Engineer: A tyrosine sits among methionines and valines on the strands of our target, a PqqD family protein from Alphaproteobacteria. We start with a 66-residue minibinder.

Target: MTAPSFAPDTRLTQTVGVVAAEMDGETVMMDIDKGVYFAITGTGSQIWAAMDSPATLEEIVAELRREFDTSDVEDLERTVAEFVDKLLSNGLVTAAN

Starting binder: QNIFFSKEERLKIIEILYNKGLKMIKSEGLSEEKLKKLEKLMKNPFAGFIMLMMNFKPKKKKKKKQ

Co-folded model of the target and the binder:
């Protein structure tokens, strides 16, 4: 596994040109500029929502530890970072340092 | 996978996204180019979604008993 494409102190926020709708605990989004739809399911919706305001990986992980039972996740920070990296690579979040 | 929406749910989602997209475009100065992009998205609402998934165990909820 390679390191994520962002530093731990990078502030991450939802991309301005992406709009989202939630239904039945899932989030459907579209990027108007790119012309693409996305769907986020499960706990991933909470990770996306945590970046409604700029947040660091540490802050996102802390929120998840408060909201979910993560006791059996071997490396929560890495697991969350990999998901956030997918959001970054798809243009759903951006770095706002 | 629990993201298979019914036809009615898909239409409702598309309506919500359209309304939000239109509001955003209006707040940016009502760009004709962005309007065309939005209309193109609405033309193909059943194009595939890029799927992103992650799940953690929920915390147990206290059951009320009284």
């Amino acid at each position: 596994m390679t390191a994520p494409s962002f530093a731990p102190d990078t502030r991450l926020t939802q991309t301005v040109g992406v709009v989202a709708a939630e239904m039945d605990g899932e989030t459907v989004m579209m990027d108007i500029d790119k012309g693409v739809y996305f769907a986020i399911t499960g706990t991933g919706s909470q990770i996306w929502a945590a970046m409604d305001s700029p947040a660091t990986l540490e802050e996102i992980v802390a929120e998840l530890r408060r909201e979910f039972d993560t006791s059996d996740v071997e490396d929560l920070e890495r697991t969350v970072a990999e998901f956030v990296d997918k959001l970054l690579s798809n243009g759903l979040v951006t770095a706002a340092n | 996978q629990n993201i298979f929406f019914s036809k009615e749910e898909r239409l409702k989602i598309i309506e919500i996204l359209y309304n939000k997209g239109l509001k955003m475009i209006k707040s940016e100065g009502l760009s004709e180019e962005k309007l065309k992009k939005l209309e193109k998205l609405m033309k193909n609402p059943f194009a595939g979604f890029i799927m992103l998934m992650m799940n953690f165990k929920p915390k147990k909820k206290k059951k009320k008993k009284q």

How does the binder meet that tyrosine?

Analyst: Its two helices cover the target's Tyr37, Met23 and Met30, while its strand pairs with the target's from Tyr37 to Thr41. Every structure and binding effect here is computed, not measured.

Engineer: The first variant changes the binder's isoleucine 16 to asparagine, leucine 17 to aspartate and asparagine 55 to histidine. What happens?

Analyst: Ile16 touches the target's Ala21, Leu17 covers its Val19, Ala20, Ala21, Met30 and Tyr37, and Asn55 grazes its Gly42 and Thr43. The variant is predicted to impair binding severely, and no reliable pose emerges. Burying a charge in that greasy patch is a likely cause, though the mutations aren't separated.

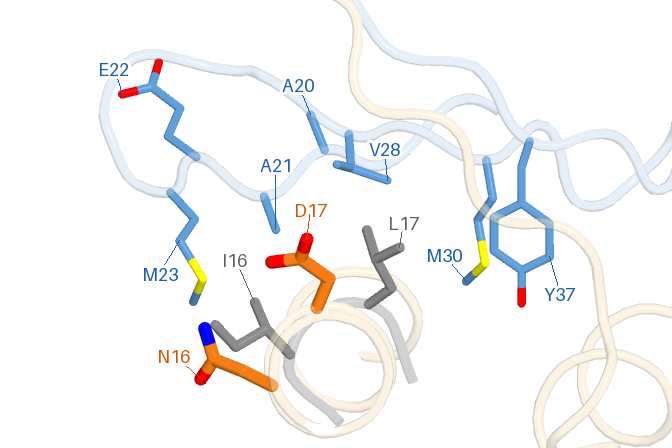
Leucine 17 to aspartate and isoleucine 16 to asparagine are overlaid on the earlier pose near the target's Ala21, Met30 and Tyr37, with old side chains gray, new ones orange and target residues blue. Throughout, dashed lines are the polar contacts of just the one model drawn; the text counts only contacts that most of the models share.

Engineer: What about isoleucine 50 to proline, methionine 54 to isoleucine and lysine 57 to proline?

Analyst: Ile50 pairs with the target's Tyr37 and Ala39, Met54 contacts its Ile47, Thr79 and Phe83, and Lys57 forms a salt bridge with its Asp72. Predicted binding is about unchanged. The bridge goes, as does the Tyr37 bond, since proline has no amide hydrogen. Ile54 keeps methionine's contacts, apparently an adequate hydrophobic substitute.

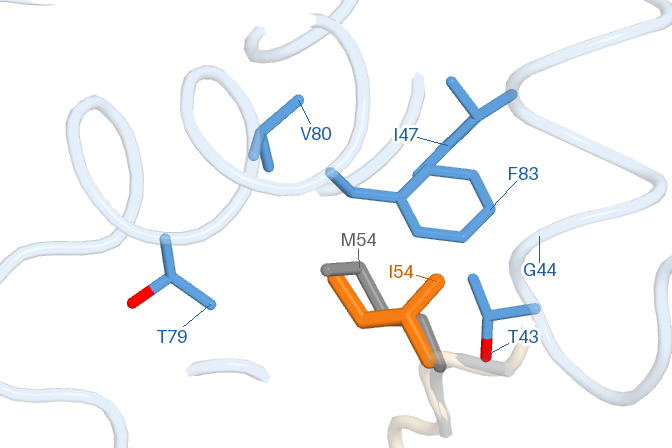
Methionine 54 to isoleucine is shown beside the target's Ile47, Thr79 and Phe83.

Engineer: And glutamine 1 to serine with asparagine 2 to isoleucine?

Analyst: Neither original residue holds steady contact with the target. The variant is superior by the score and becomes the baseline. The new residues make no steady contact either. Far away, the binder's Met54 and Asn55 gain hydrogen bonds to the target's Thr43, but the contacts don't explain why.

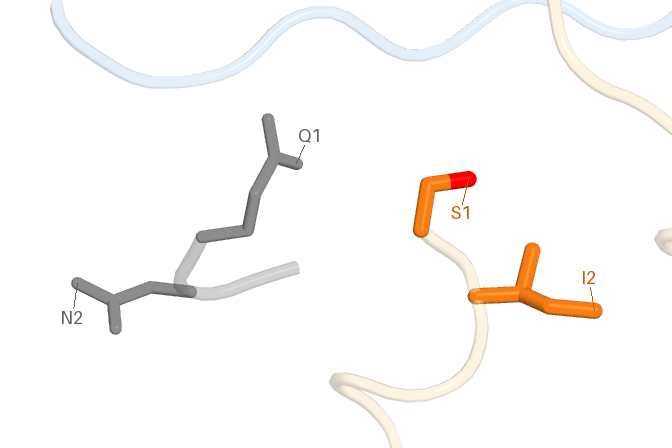
Glutamine 1 to serine and asparagine 2 to isoleucine appear with the old binder overlaid on the new pose and no target residue close enough to draw.

Engineer: How does glycine 21 to valine fare with lysine 57 to isoleucine?

Analyst: Gly21 lies just within reach of the target's Val19, Met30 and Ile32, and Lys57 bonds to its Asp69 and Asp72. This pair is predicted to weaken binding greatly. Ile57 loses both bonds. Val21 presses against Val19 and Met30, while the binder's Leu17 loses Met30, so crowding may be the trouble.

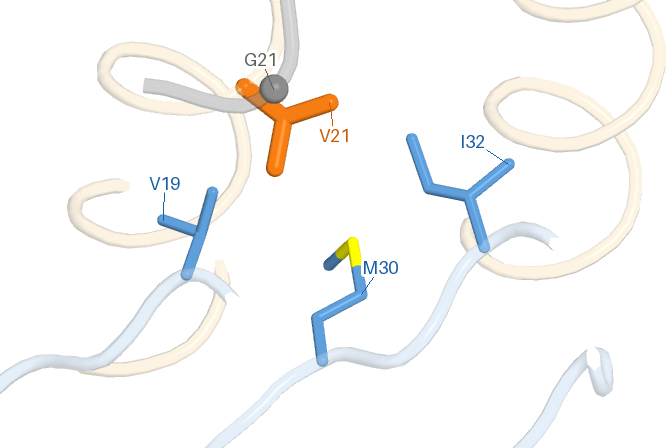
Glycine 21 to valine is shown facing the target's Val19, Met30 and Ile32.

Engineer: Suppose we change leucine 41 to tyrosine and leucine 52 to phenylalanine.

Analyst: Leu41 nestles among the target's Met30, Ile32, Gly35, Val36 and Tyr37, and Leu52 touches its Ile40 and Phe83. By the score, the result is inferior. Phe52 reaches further, to the target's Leu87 and Leu92 among others, but Tyr41 loses packing against Met30, Val36 and Tyr37. The ring perhaps fits leucine's niche poorly.

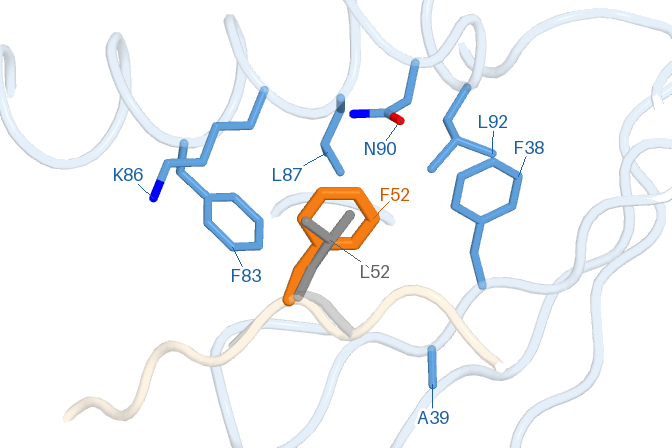
Leucine 52 to phenylalanine is shown among the target's Phe38, Phe83, Leu87 and Leu92.

Engineer: What comes of phenylalanine 5 to leucine and methionine 53 to phenylalanine?

Analyst: Phe5 rests on the target's Met23 and Val28, while Met53 skims its Thr41 and Phe83. The score hardly moves. Leu5 only brushes Met23, and Phe53 settles against the target's Thr41 and Gly42. These contacts may simply be peripheral.

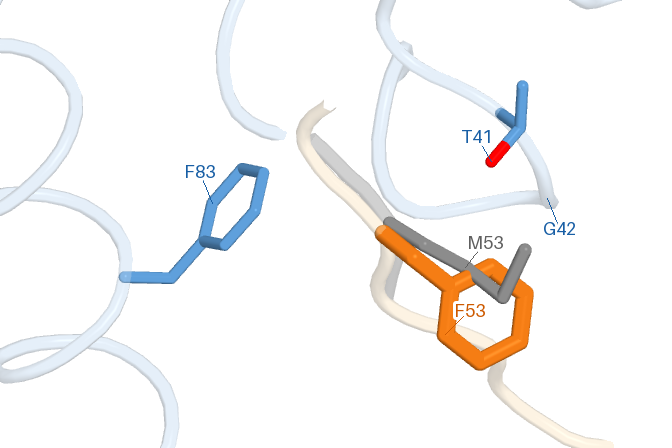
Methionine 53 to phenylalanine is shown near the target's Thr41, Gly42 and Phe83.

Engineer: Take phenylalanine 49 to methionine with lysine 57 to proline.

Analyst: Phe49 covers the target's Val28, Tyr37, Phe38 and Ala39, and Lys57 still bonds to its Asp69 and Asp72. Together the mutations are predicted to strengthen binding, so both enter the baseline. Pro57 keeps only the Asp69 backbone bond. Met49 gives up Val28, which the binder's Phe46 takes over, and the binder's Ile14 gains Tyr37. Flexible methionine may let its neighbors settle, though proline could also contribute.

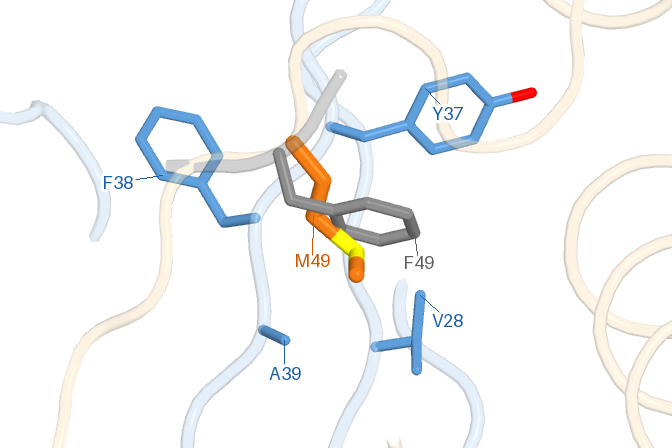
Phenylalanine 49 to methionine is shown against the target's Val28, Tyr37, Phe38 and Ala39.

Engineer: And asparagine 55 to aspartate with proline 57 to methionine?

Analyst: Asn55 grazes the target's Gly42 and Thr43, and Pro57 holds that Asp69 bond. Predicted binding stays level. Asp55 approaches the target's like-charged Glu82, Met57 touches its Gly42, and the binder's Leu52 and Met54 lose backbone bonds. This end seems able to rearrange cheaply.

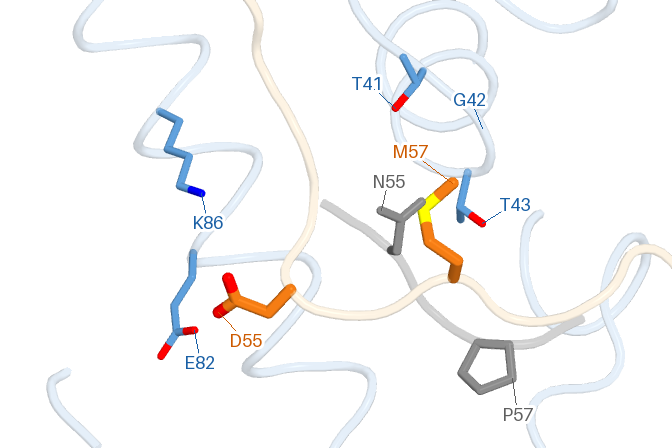
Asparagine 55 to aspartate and proline 57 to methionine appear near the target's Gly42, Thr43 and Glu82, with the old binder overlaid on the new pose.

Engineer: What about leucine 17 to glutamine and methionine 54 to valine?

Analyst: Leu17 spans the target's Val19, Ala20, Ala21, Val28, Met30 and Tyr37. Met54 bonds to its Thr43 and Gly44 and touches its Ile47, Thr79 and Phe83. The variant is predicted to impair binding. Gln17 hydrogen-bonds to Val28's backbone but packs only against Ala21 and Met30, while Val54 touches just Thr43 and Phe83. One polar bond probably cannot repay the lost hydrophobic cover.

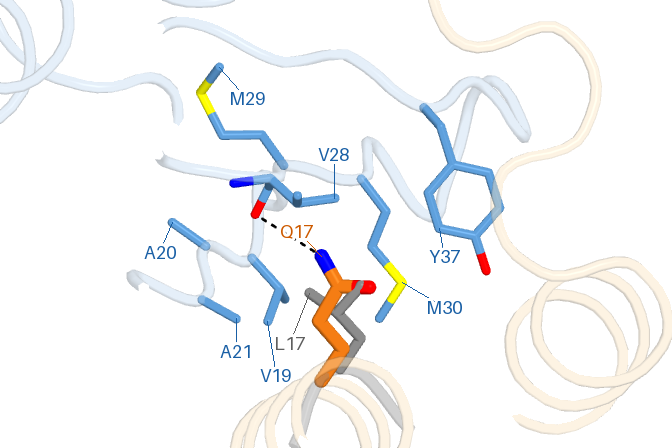
Leucine 17 to glutamine is shown among the target's Val19, Ala21, Val28, Met30 and Tyr37.

Engineer: How about asparagine 55 to aspartate with lysine 59 to tyrosine?

Analyst: Asn55 makes only glancing contact, while Lys59 bonds to the backbone of the target's Arg65 and touches its Arg66 and Phe68. The pair is inferior by the score. Asp55 bonds to the target's Thr41, and Tyr59 moves onto its Thr43, Val73 and Leu76. The binder's Met49 loses Phe38 and Ala39. Aspartate was tolerated earlier, so I suspect tyrosine pulls the strand out of position.

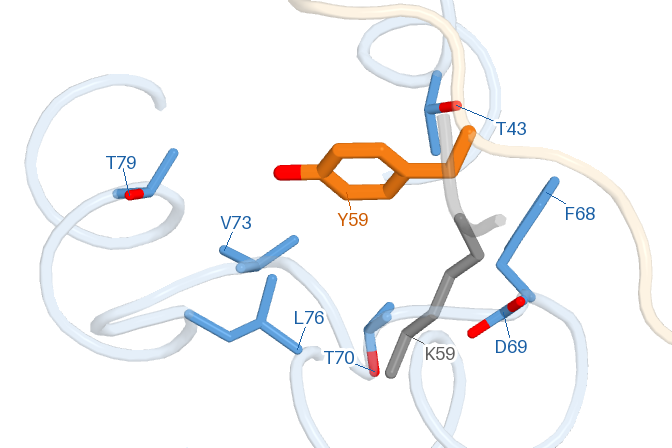
Lysine 59 to tyrosine appears by the target's Thr43, Phe68, Val73 and Leu76, with the old binder overlaid on the new pose.

Engineer: And glycine 48 to leucine with proline 57 to alanine?

Analyst: Gly48 barely reaches the target's Tyr37, and Pro57 bonds to its Asp69. The prediction is weaker binding. Leu48 gains a backbone bond with Tyr37, while Ala57 loses Asp69. Methionine was tolerated at 57, so the binder's loop may need glycine's flexibility at 48.

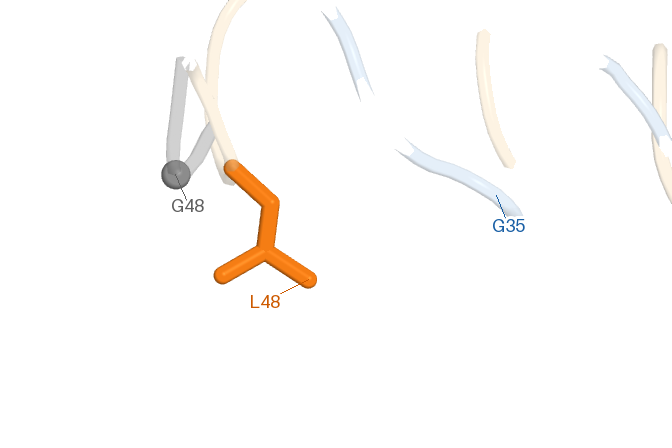
Glycine 48 to leucine is shown near the target's Gly35.

Engineer: What do lysine 20 to tyrosine and leucine 41 to valine do?

Analyst: Lys20 touches the target's Val19 and bonds to its Ala20 backbone, and Leu41 contacts its Met30, Ile32, Gly35 and Tyr37. They are predicted to weaken binding. Tyr20 keeps Val19 but drops the bond, and the shorter Val41 misses Met30 and Ile32. Either loss could matter, though both replacements for Leu41 forfeit Met30.

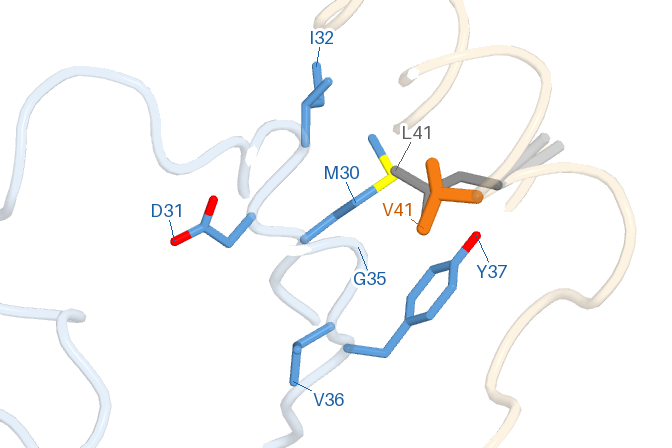
Leucine 41 to valine is shown beside the target's Met30, Ile32, Gly35 and Tyr37.

Engineer: Consider isoleucine 2 to lysine and proline 57 to aspartate.

Analyst: In the current baseline, Ile2 reaches the target's Glu26, Val28, Ala39 and Thr41, and Pro57 bonds to its Asp69. The variant is roughly equal by the score. Lys2 merely brushes Glu26, and Asp57 bonds to the target's Thr43 instead. Neither original contact appears essential.

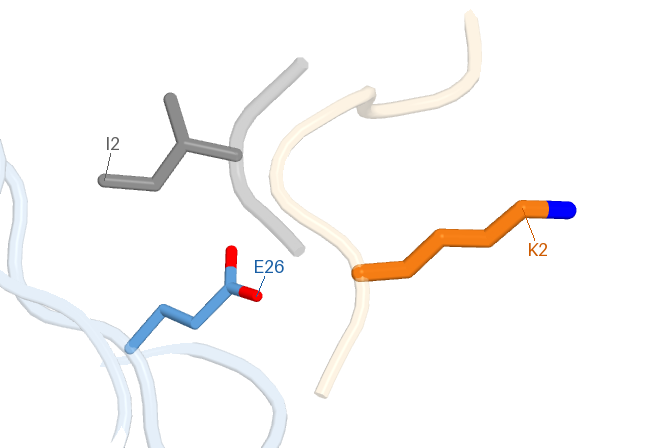
Isoleucine 2 to lysine appears near the target's Glu26, with the old binder overlaid on the new pose.

Engineer: What if phenylalanine 5 to leucine accompanies asparagine 55 to aspartate?

Analyst: Phe5 rests on the target's Met23, and Asn55 skims its Gly42 and Thr43. Predicted binding holds steady. Leu5 scarcely touches Met23 and Asp55 has no stable partner, suggesting that both positions contribute little.

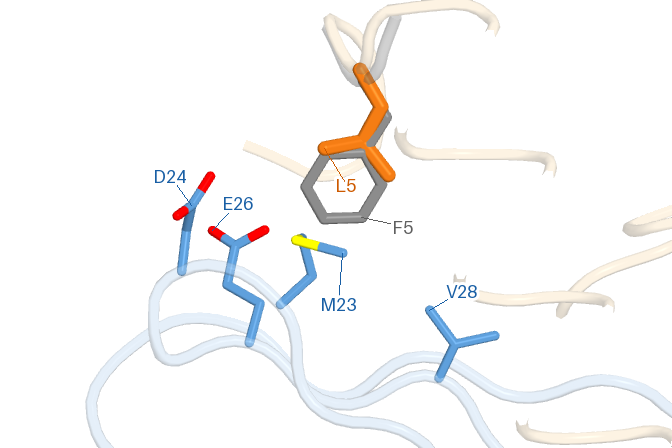
Phenylalanine 5 to leucine is shown near the target's Met23, Asp24 and Glu26.

Engineer: And lysine 12 to phenylalanine with lysine 37 to phenylalanine?

Analyst: Lys12 lies against the target's Met23. Lys37 touches its Ile32 and Asp33 and bonds to the Asp33 backbone. This variant is far inferior by the score. Both rings keep the packing, but that bond disappears. Losing positive charge beside an acidic target surface may contribute, since the contacts alone hardly explain so large a drop.

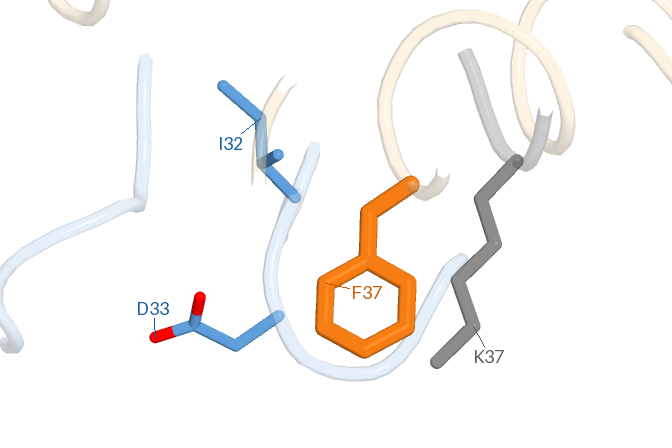
Lysine 37 to phenylalanine is shown beside the target's Ile32 and Asp33.

Engineer: How about lysine 12 to arginine and proline 57 to isoleucine?

Analyst: The original residues meet the target's Met23 and Asp69, respectively. No real change in binding is predicted. Arg12 preserves both the contact and the charge, which probably makes it an easy swap. Ile57 only grazes the target's Thr43, and the binder's strand again sheds backbone bonds at its far end.

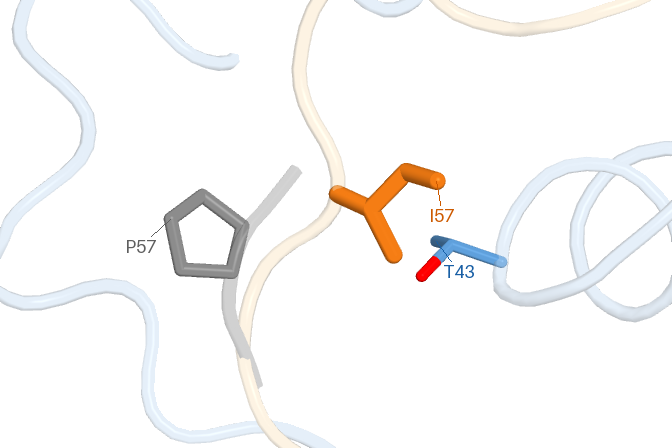
Proline 57 to isoleucine appears near the target's Thr43, with the old binder overlaid on the new pose.

Engineer: What follows from glutamate 9 to glutamine, methionine 24 to phenylalanine and methionine 54 to leucine?

Analyst: Glu9 touches the target's Met23 near its like-charged Asp24. Met24 contacts the target's Gly17 and Ile32, and Met54 its Ile47, Thr79 and Phe83. The trio is predicted to improve binding and becomes the baseline. Gln9 hydrogen-bonds to Asp24, Phe24 covers the target's Val16 and Gly17, and Leu54 keeps Phe83 and the backbone bonds to Thr43 and Gly44. Relieving repulsion is a plausible reason, but no mutation is isolated.

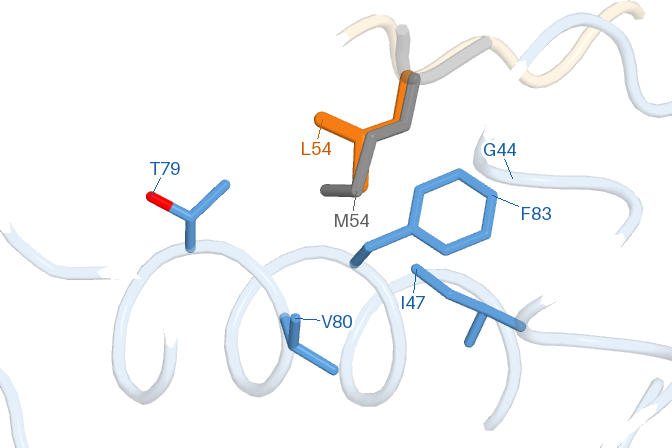
Methionine 54 to leucine is shown near the target's Gly44, Ile47, Thr79 and Phe83.

Engineer: And phenylalanine 46 to lysine with methionine 53 to isoleucine?

Analyst: Phe46 covers the target's Val28 and Tyr37, while Met53 skims its Thr41 and Phe83. Binding is predicted to weaken sharply. Ile53 remains just as marginal, but Lys46 finds no steady partner. Uncovering that hydrophobic patch is the likelier cause.

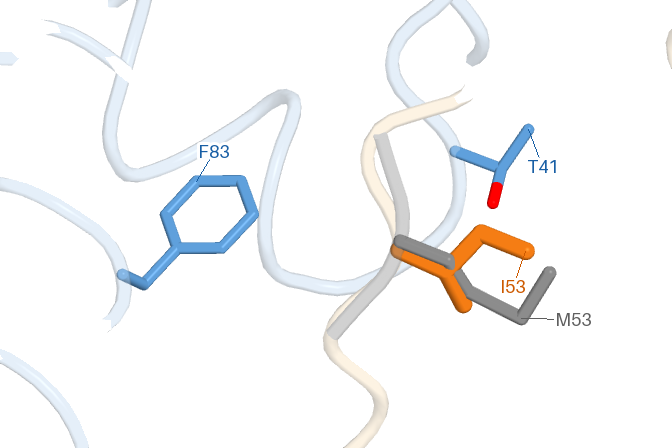
Methionine 53 to isoleucine is shown beside the target's Thr41 and Phe83.

Engineer: Which design comes out best?

Analyst: The baseline carrying Ser1, Ile2, Gln9, Phe24, Met49, Leu54 and Pro57. It is far superior to the start by the score, with a confidently predicted interface.

Final binder: SIIFFSKEQRLKIIEILYNKGLKFIKSEGLSEEKLKKLEKLMKNPFAGMIMLMLNFPPKKKKKKKQ

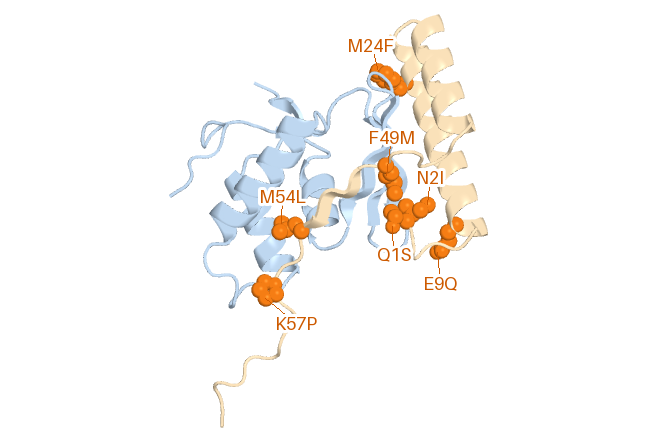
The final complex shows the target in pale blue and the binder in pale orange, with side chains that differ from the start as orange spheres.

Engineer: So what does this target want from a binder?

Analyst: The predictions favor close-fitting hydrophobic cover over the target's Val28, Met30 and Tyr37, supplied by the binder's Leu17, Leu41, Phe46 and Met49. They also favor a strand paired along the target's Tyr37 to Thr41, with aliphatic residues at binder positions 52 and 54 against its Phe83. At the edges, the preferred design has neutral Gln9 beside the target's Asp24, positive charge at binder positions 12 and 37, and Lys20 reaching the target's backbone.

Binder positions 5, 55 and 57 look comparatively forgiving. Because the mutations come in groups, the cautions are inferences: avoid polar residues at binder positions 17 and 46, bulk in place of its Gly21 and Gly48, resizing its Leu41, and aromatic rings in place of its interface lysines.